Biochemist: The target is an Hcy-binding domain-containing protein from Lygus hesperus, possibly just one domain: MRGDGSEYSGKYWNDLTSQEYMCLHRHRVEALVNSGVRLLCFETIPCSSEALALLDLLKQYPNVQAWLSFSCRNDHQISNGEIFAEVAAQCWKKGKDQLVAIGVNCMDPYWVSTLFKDLINLDSTVPFVAYPNSGERYDTVIKEWVQGENKKVIADYVQEWLEMGIAYVGGCCRNSSKEIKDIGAVLNKWKKVDRI

The starting design is an 85-residue minibinder: RRVKLVFSSEGEFDSLAEIEADGEESLRALVPDVTVRPVNSQLTPEDLPGARFSVVAMQLPDGELQAVFVNRRTGRALVLEGRRP

Folding the sequences together gives this model.
């Protein structure tokens, strides 16, 4: 499940009950399940109350798997200010029968290692997913995406995340085919080592 | 132990052919030589052209692949499946 960007409003996050969140998402979830989606991606979630409501909704489709990924404001907190590791551990306990992973998406890749480490410290059994922003920026002069000044791209972090035990990795918002290829190359090397 | 790939993005497309081509390219970037087919499409001509889509391409737990395109205005979707040879 993907929000439409209006979910980043503080008013939106604080004003809804569990039933209101479920009603907001029910039609889209039903349509996606009926279209043949086998894994629902509840991504860019800004608060625990929405995440918990989505897990309740997911229980109404017991044969459907999903993941949960949160939007974050820094390397410790999801967008509404709650502590990521605490929210993720809580959601895992509630939804692990149907969740394949919990994690983060669409933020600075620099934050991922700390977010992941904090979760490991609370519950190392949670399968982690991360697909942050590419770390590239748009250059208005040449009208192309270029590497951001003094920042690594996602592929530069992937080895570290693999060593920490990440389950799903990728990119969000603006991915180039070069970045997808670079991430894949790191994974291919990792898979060969693991198969020996 | 085995790490799986996911890519989430947005796109604008003028035709079903462009969506299918983008989905095939995205799935083949995840796994070369994948066979791609649509599973189901709820899209109608009113969903195109120039509409913005939310796009997620991913490896599934069983090793197969999906790309899901959702029209951000209408909520209608197209799903492509990828099967390994």
């Amino acid at each position: 499940m993907r929000g439409d960007g209006s979910e980043y409003s503080g008013k939106y996050w604080n004003d809804l009950t569990s039933q209101e969140y479920m009603c907001l998402h029910r039609h889209r979830v039903e349509a996606l399940v009926n279209s043949g989606v086998r894994l629902l991606c509840f991504e860019t979630i800004p608060c625990s109350s929405e995440a918990l409501a989505l897990l309740d909704l997911l229980k109404q489709y017991p044969n459907v798997q999903a993941w949960l990924s949160f939007s974050c404001r820094n390397d410790h907190q999801i967008s509404n200010g709650e502590i990521f590791a605490e929210v993720a551990a809580q959601c895992w306990k509630k939804g692990k029968d149907q969740l394949v992973a919990i994690g983060v998406n669409c933020m600075d890749p620099y934050w991922v290692s700390t977010l992941f480490k904090d979760l490991i410290n609370l519950d190392s059994t949670v399968p982690f997913v991360a697909y942050p922003n590419s770390g590239e920026r748009y250059d208005t002069v040449i009208k192309e995406w270029v590497q951001g000044e003094n920042k690594k791209v996602i592929a530069d972090y992937v080895q570290e995340w693999l060593e920490m035990g990440i389950a799903y990795v990728g990119g969000c918002c603006r991915n180039s085919s070069k970045e997808i290829k670079d991430i894949g190359a790191v994974l291919n090397k990792w898979k060969k080592v693991d198969r020996i | 132990r085995r790490v799986k790939l996911v890519f989430s993005s947005e796109g604008e497309f003028d035709s079903l052919a462009e969506i299918e081509a983008d989905g095939e390219e995205s799935l083949r970037a995840l796994v070369p030589d994948v066979t791609v087919r649509p599973v189901n499409s709820q899209l109608t001509p009113e969903d195109l052209p120039g509409a913005r889509f939310s796009v997620v391409a991913m490896q599934l737990p069983d090793g197969e692949l999906q790309a899901v395109f959702v029209n951000r205005r209408t909520g209608r979707a197209l799903v492509l499946e990828g099967r390994r040879p």

How does it sit?

Structural biologist: Its first strand pairs, backbone to backbone, with the target's Ala167 to Cys173 stretch, while other strands cover target residues Ser35 to Cys41. Every structure and outcome here is computed, with nothing measured in a lab.

Biochemist: Mutations are always the binder's, and the residues they contact are the target's. Val6Ile and Ser8Ala come first. Val6 packs against Trp67 and Tyr131; Ser8 hydrogen-bonds to Glu43. Should binding rise or fall?

Structural biologist: Fall, the prediction says. Ile6 keeps valine's contacts, but Ala8 has no hydroxyl for Glu43, a plausible cost.

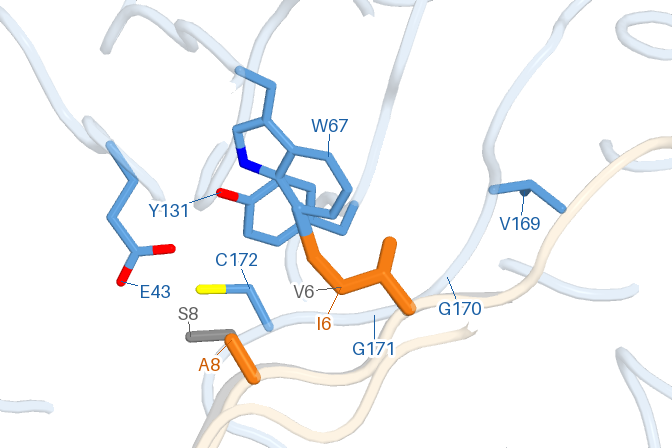
Val6Ile and Ser8Ala by target Glu43, Trp67 and Tyr131, with old side chains gray, new ones orange and target residues blue. Only one of the repeated predictions is pictured each time, with dashes for its possible hydrogen bonds; the text follows the consensus of the predictions, so the two can differ.

Biochemist: Next, Val3Phe and Glu81Asp. Val3 nestles against Leu162, Ile166, Val169 and Leu187; Glu81 salt-bridges Arg38. Is affinity gained?

Structural biologist: No, predicted affinity drops sharply, with no reliable placement. Phenylalanine may crowd that hydrophobic patch, or aspartate fall short of Arg38.

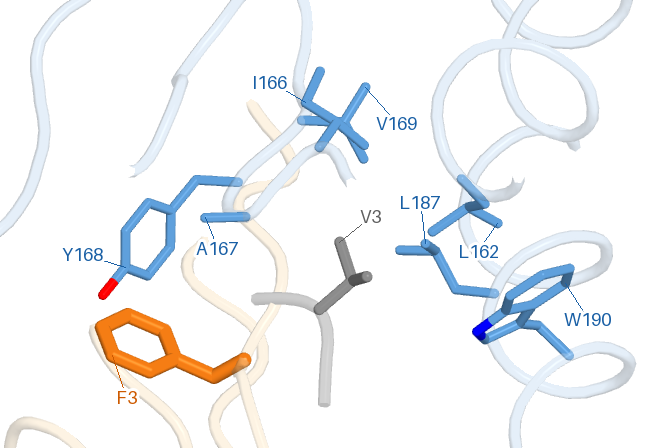
Val3Phe near target Leu162, Ile166 and Leu187.

Biochemist: Now Phe7Lys, Val56Phe, Met58Glu and Leu60Asp. Phe7 lies against Gly170, Gly171, Asn175, Ile180 and Ile183; the others touch the Arg38 to Glu43 stretch. Tighter or looser?

Structural biologist: Much looser, as modelled, and the docking is uncertain. Putting several charges into packed positions probably costs too much.

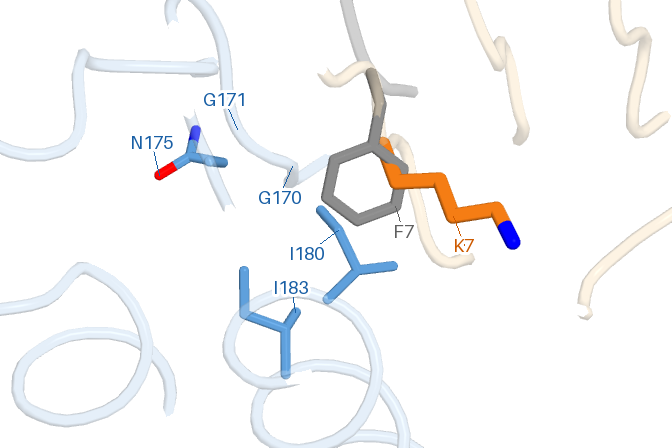
Phe7Lys near target Asn175, Ile180 and Ile183.

Biochemist: Do Lys4Arg and Gly75Asp leave binding intact? Lys4 rests on Tyr168 within the strand pairing; Gly75 has no stable partner.

Structural biologist: Yes, and predicted binding improves. Arg4 keeps lysine's contacts, Asp75 reaches Arg28, and binder Gln42 gains a hydrogen bond to Ser35. Opposite charges at Arg28 may help, though neither mutation is isolated. Both enter the working design.

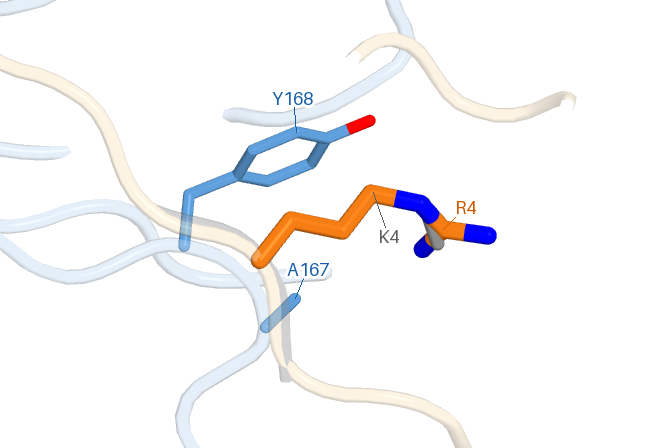
Lys4Arg beside target Ala167 and Tyr168.

Biochemist: Are Phe7Gln and Gln42Glu neutral? Phe7 still covers Ile180 and Ile183, and Gln42 bonds to Ser35.

Structural biologist: No, they are predicted to be very detrimental. With no trustworthy pose, contacts cannot say why.

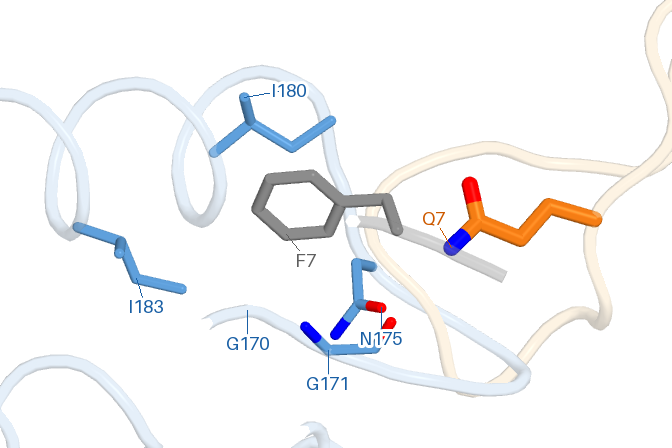
Phe7Gln laid onto the earlier pose, near target Ile180 and Ile183.

Biochemist: Take Ser8Ala, Ala29Arg, Asp62Pro and Asp75Glu. Ser8 bonds to Glu43, Ala29 grazes Ile180, Asp62 salt-bridges Arg38 and Asp75 meets Arg28. Does the grip weaken or strengthen?

Structural biologist: The computed grip weakens greatly, with no dependable arrangement. Removing the partners of both Glu43 and Arg38 may contribute.

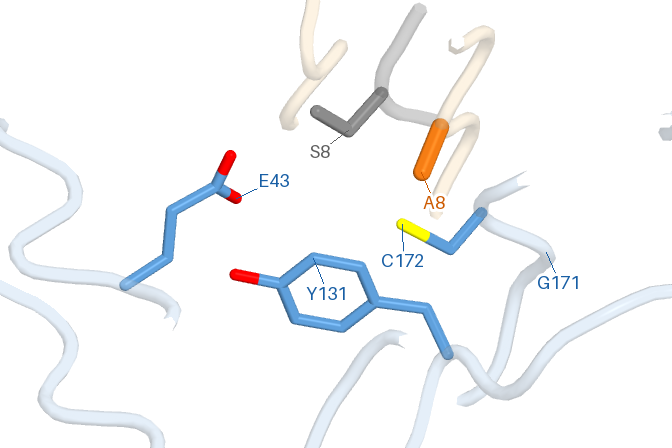
Ser8Ala near target Glu43 and Tyr131.

Biochemist: What about Phe7Gln, Ser8Arg, Asn40Ser and Gln42Ala? Phe7 and Ser8 hold Ile180 and Glu43; Asn40 and Gln42 bond to Asn34 and Ser35. Higher or lower binding?

Structural biologist: Lower, by prediction. Arg8 salt-bridges Glu43 and Ser40 bonds to Ser35's backbone, but Gln7 retains only Ile180 and Ala42 hardly reaches Ser35. The new bridge seemingly cannot offset the losses.

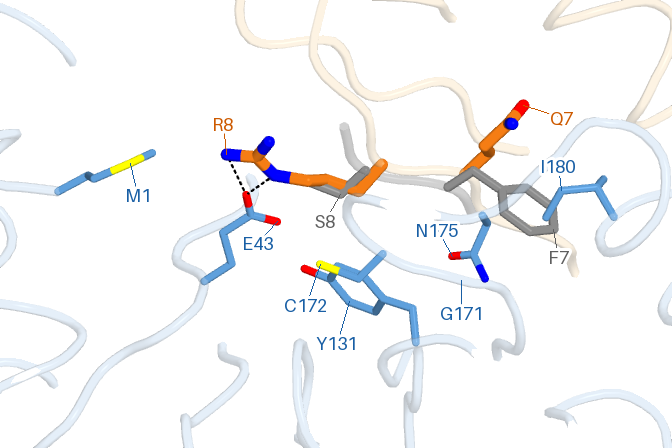
Ser8Arg and Phe7Gln near target Glu43, Tyr131 and Ile180.

Biochemist: Do Glu64Pro and Val79Ile gain affinity? Glu64 pairs with Arg38; Val79 sits on Ser35 and Val37.

Structural biologist: No, expected affinity falls steeply. Ile79 shifts to Gly36 and Val37, while Pro64 contacts nothing steadily. Proline removes the salt bridge and, lacking an amide hydrogen, may disturb its strand.

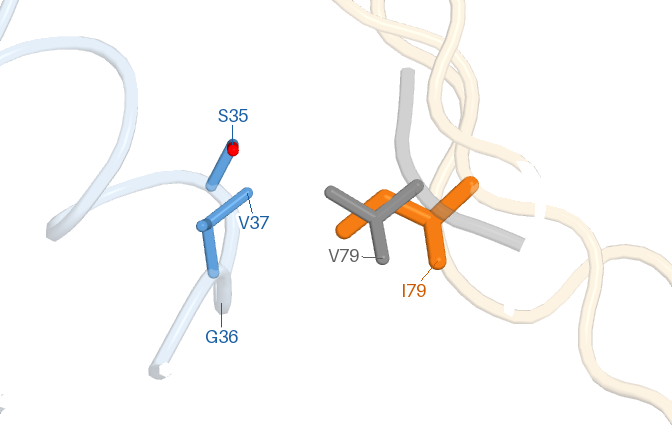
Val79Ile beside target Ser35, Gly36 and Val37.

Biochemist: Then Val3Thr, Phe7His, Val39Leu and Leu60Val. Val3 touches Leu162 and Leu187, Phe7 the Ile180 patch, Val39 brushes Ser35, and Leu60 leans on Arg38. Tightened or loosened?

Structural biologist: Greatly loosened, in the model. Thr3 and His7 bond to the backbones of Ile166 and Asn175, Leu39 meets Gly36, and Val60 moves to target Leu39. Those bonds may not repay the lost hydrophobic packing.

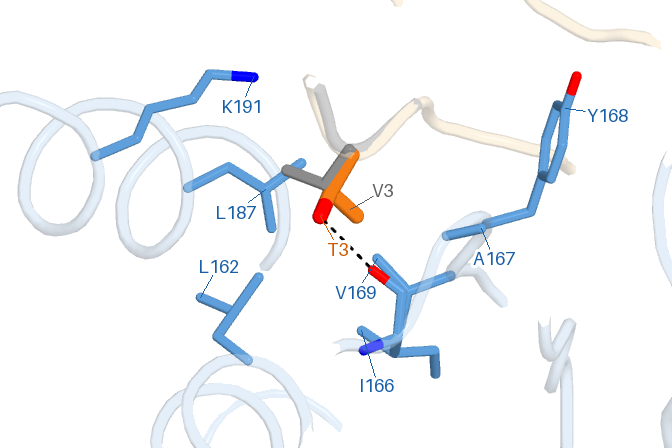
Val3Thr near target Leu162, Ile166 and Leu187.

Biochemist: Does binding survive Val3Leu, Ala29Val, Val39Ala and Thr74Ile? Val3 packs on Leu162 and Leu187; the others skim Ile180, Ser35 and His27, respectively.

Structural biologist: Predicted binding is badly impaired, and no convincing pose emerges. The cause is unclear.

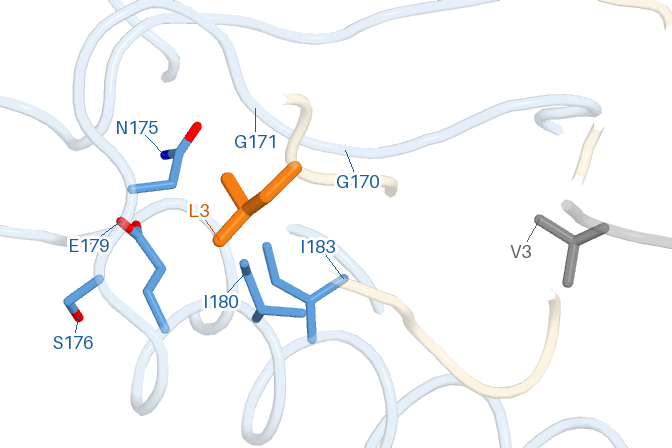
Val3Leu laid onto the earlier pose, with target Asn175, Ile180 and Ile183 drawn.

Biochemist: Are Val56Ile and Leu60Tyr neutral? Val56 just reaches Cys41 and Glu43; Leu60 rests on Arg38.

Structural biologist: No, they are computed to be strongly detrimental. Ile56 packs against Cys41 and Tyr60 bonds to Arg38's backbone, but binder Gln66 loses Val37 and its bond to Leu39. The added bulk may displace it.

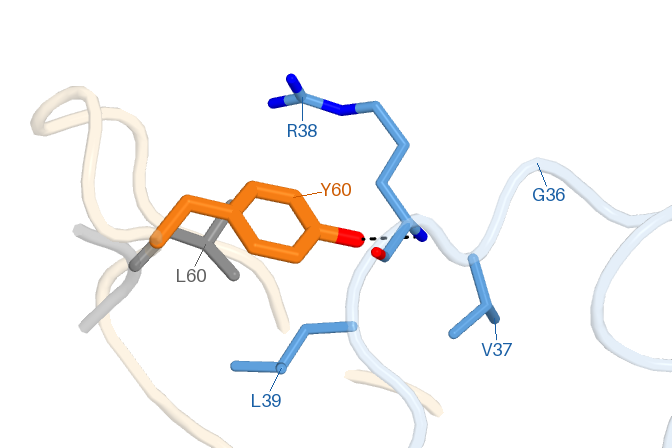
Leu60Tyr beside target Val37, Arg38 and Leu39.

Biochemist: Val39Ala and Leu60Glu alter the light Ser35 contact and the Arg38 packing. Weaker grip or stronger?

Structural biologist: Far weaker, as predicted, with no credible docking. Glutamate could complement Arg38, but leucine's shape may matter more.

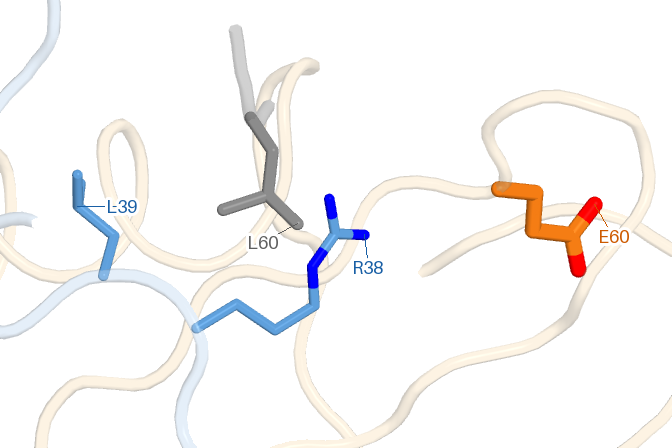
Leu60Glu laid onto the earlier pose, beside target Arg38 and Leu39.

Biochemist: Would Arg4Gln and Glu81Ala raise or lower binding? Arg4 lies on Tyr168; Glu81 now lacks a steady partner.

Structural biologist: Lower it, the model suggests. Gln4 keeps arginine's contacts and Ala81 makes none, though binder Gln42 loses its Ser35 bond. Contacts explain little here.

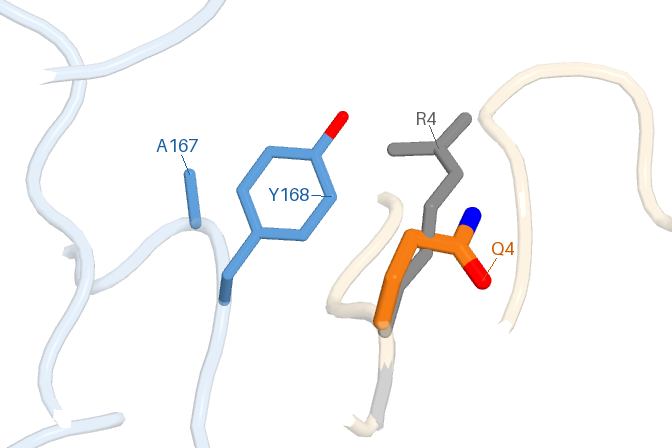
Arg4Gln beside target Ala167 and Tyr168.

Biochemist: Is Ser8Ala with Glu81Ala a gain? Ser8 engages Glu43, Tyr131 and Cys172, and pairs with Gly171 and Cys173; Glu81 is unpartnered.

Structural biologist: No, predicted affinity plunges. The binder shifts, Ala8 keeps only Tyr131 and Gly171, and binder Phe7 loses much of its packing. Serine's hydroxyl may help anchor the strand.

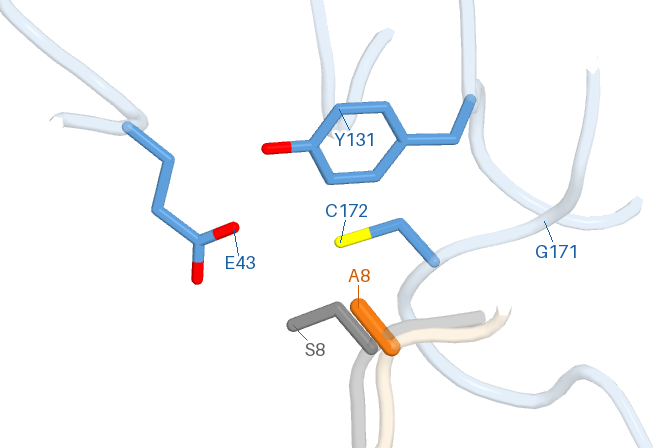
Ser8Ala near target Glu43, Gly171 and Cys172.

Biochemist: Consider Phe7Gln, Ser26Ile, Leu30Met and Val70Thr. Phe7 spans the Gly170 to Ile183 patch, Ser26 and Leu30 lack steady contacts, and Val70 grazes Arg28 and Leu32. Tighter or looser?

Structural biologist: Tighter, by prediction, so all four join the working design. Gln7 packs on Gly171 and bonds to Arg174's backbone. Met30 brushes Ile180, Thr70 brushes Leu32, and Ile26 stays clear. Binder Leu5 gains Ile183 and Gly184, perhaps replacing phenylalanine's packing. Phe7Gln featured in earlier setbacks, so its companions probably matter.

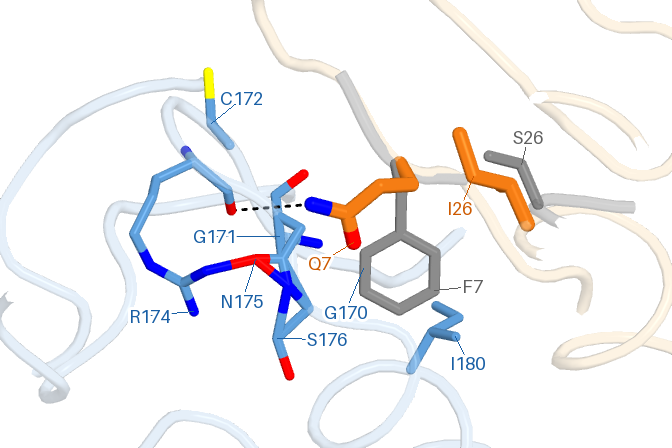
Phe7Gln and Ser26Ile near target Gly171, Arg174 and Ile180.

Biochemist: Do Val3Leu, Gln7Thr, Gln42Arg and Asp62Gly leave binding intact? Val3 touches Leu162 and Leu187, Gln7 bonds to Arg174, Gln42 rests on Ser35, and Asp62 bridges to Arg38.

Structural biologist: No, modelled binding suffers heavily. Leu3 keeps valine's partners, Thr7 touches Ile180, and Arg42 adds a bond to Asn34's backbone. Losing the Arg174 bond and Asp62's bridge may explain it, although binder Glu81 picks up Arg38.

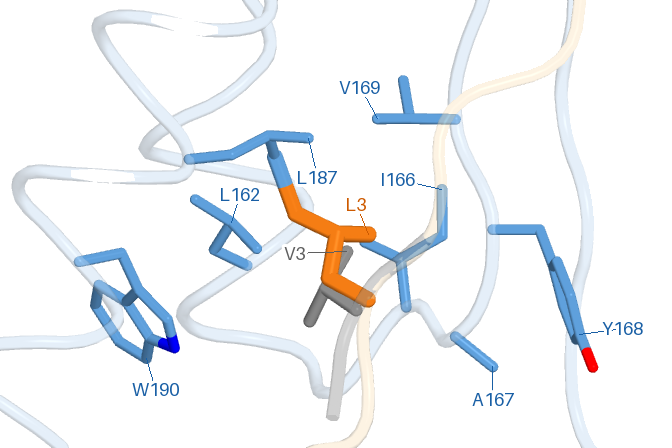
Val3Leu near target Leu162 and Leu187.

Biochemist: Which design is best overall?

Structural biologist: The one carrying Lys4Arg, Phe7Gln, Ser26Ile, Leu30Met, Val70Thr and Gly75Asp. It has a confident interface and is predicted to bind far better than the start: RRVRLVQSSEGEFDSLAEIEADGEEILRAMVPDVTVRPVNSQLTPEDLPGARFSVVAMQLPDGELQAVFTNRRTDRALVLEGRRP

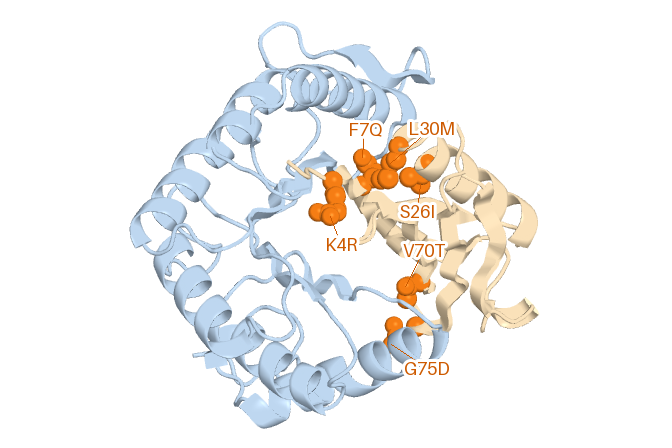
The final complex, target pale blue and binder pale orange, with side chains changed from the start as orange spheres.

Biochemist: So what does this target want?

Structural biologist: The predictions favor a strand paired along target Ala167 to Cys173, with compact hydrophobic side chains: binder Val3 against Leu162 and Leu187, Leu5 against Ile183, and Val6 against Trp67 and Tyr131. Binder Arg4 covers Tyr168, Ser8 offers Glu43 a hydroxyl, and position 7 takes phenylalanine or, in suitable company, glutamine.

They also favor binder Leu60 against target Arg38 and Leu39, with acids facing the target's arginines: Asp62 and Glu64 for Arg38, Asp75 for Arg28. They argue against replacing Val3, Ser8 or Leu60, removing those acids, or charging several packed positions at once. Since mutations always came in groups, each single-position preference remains an inference.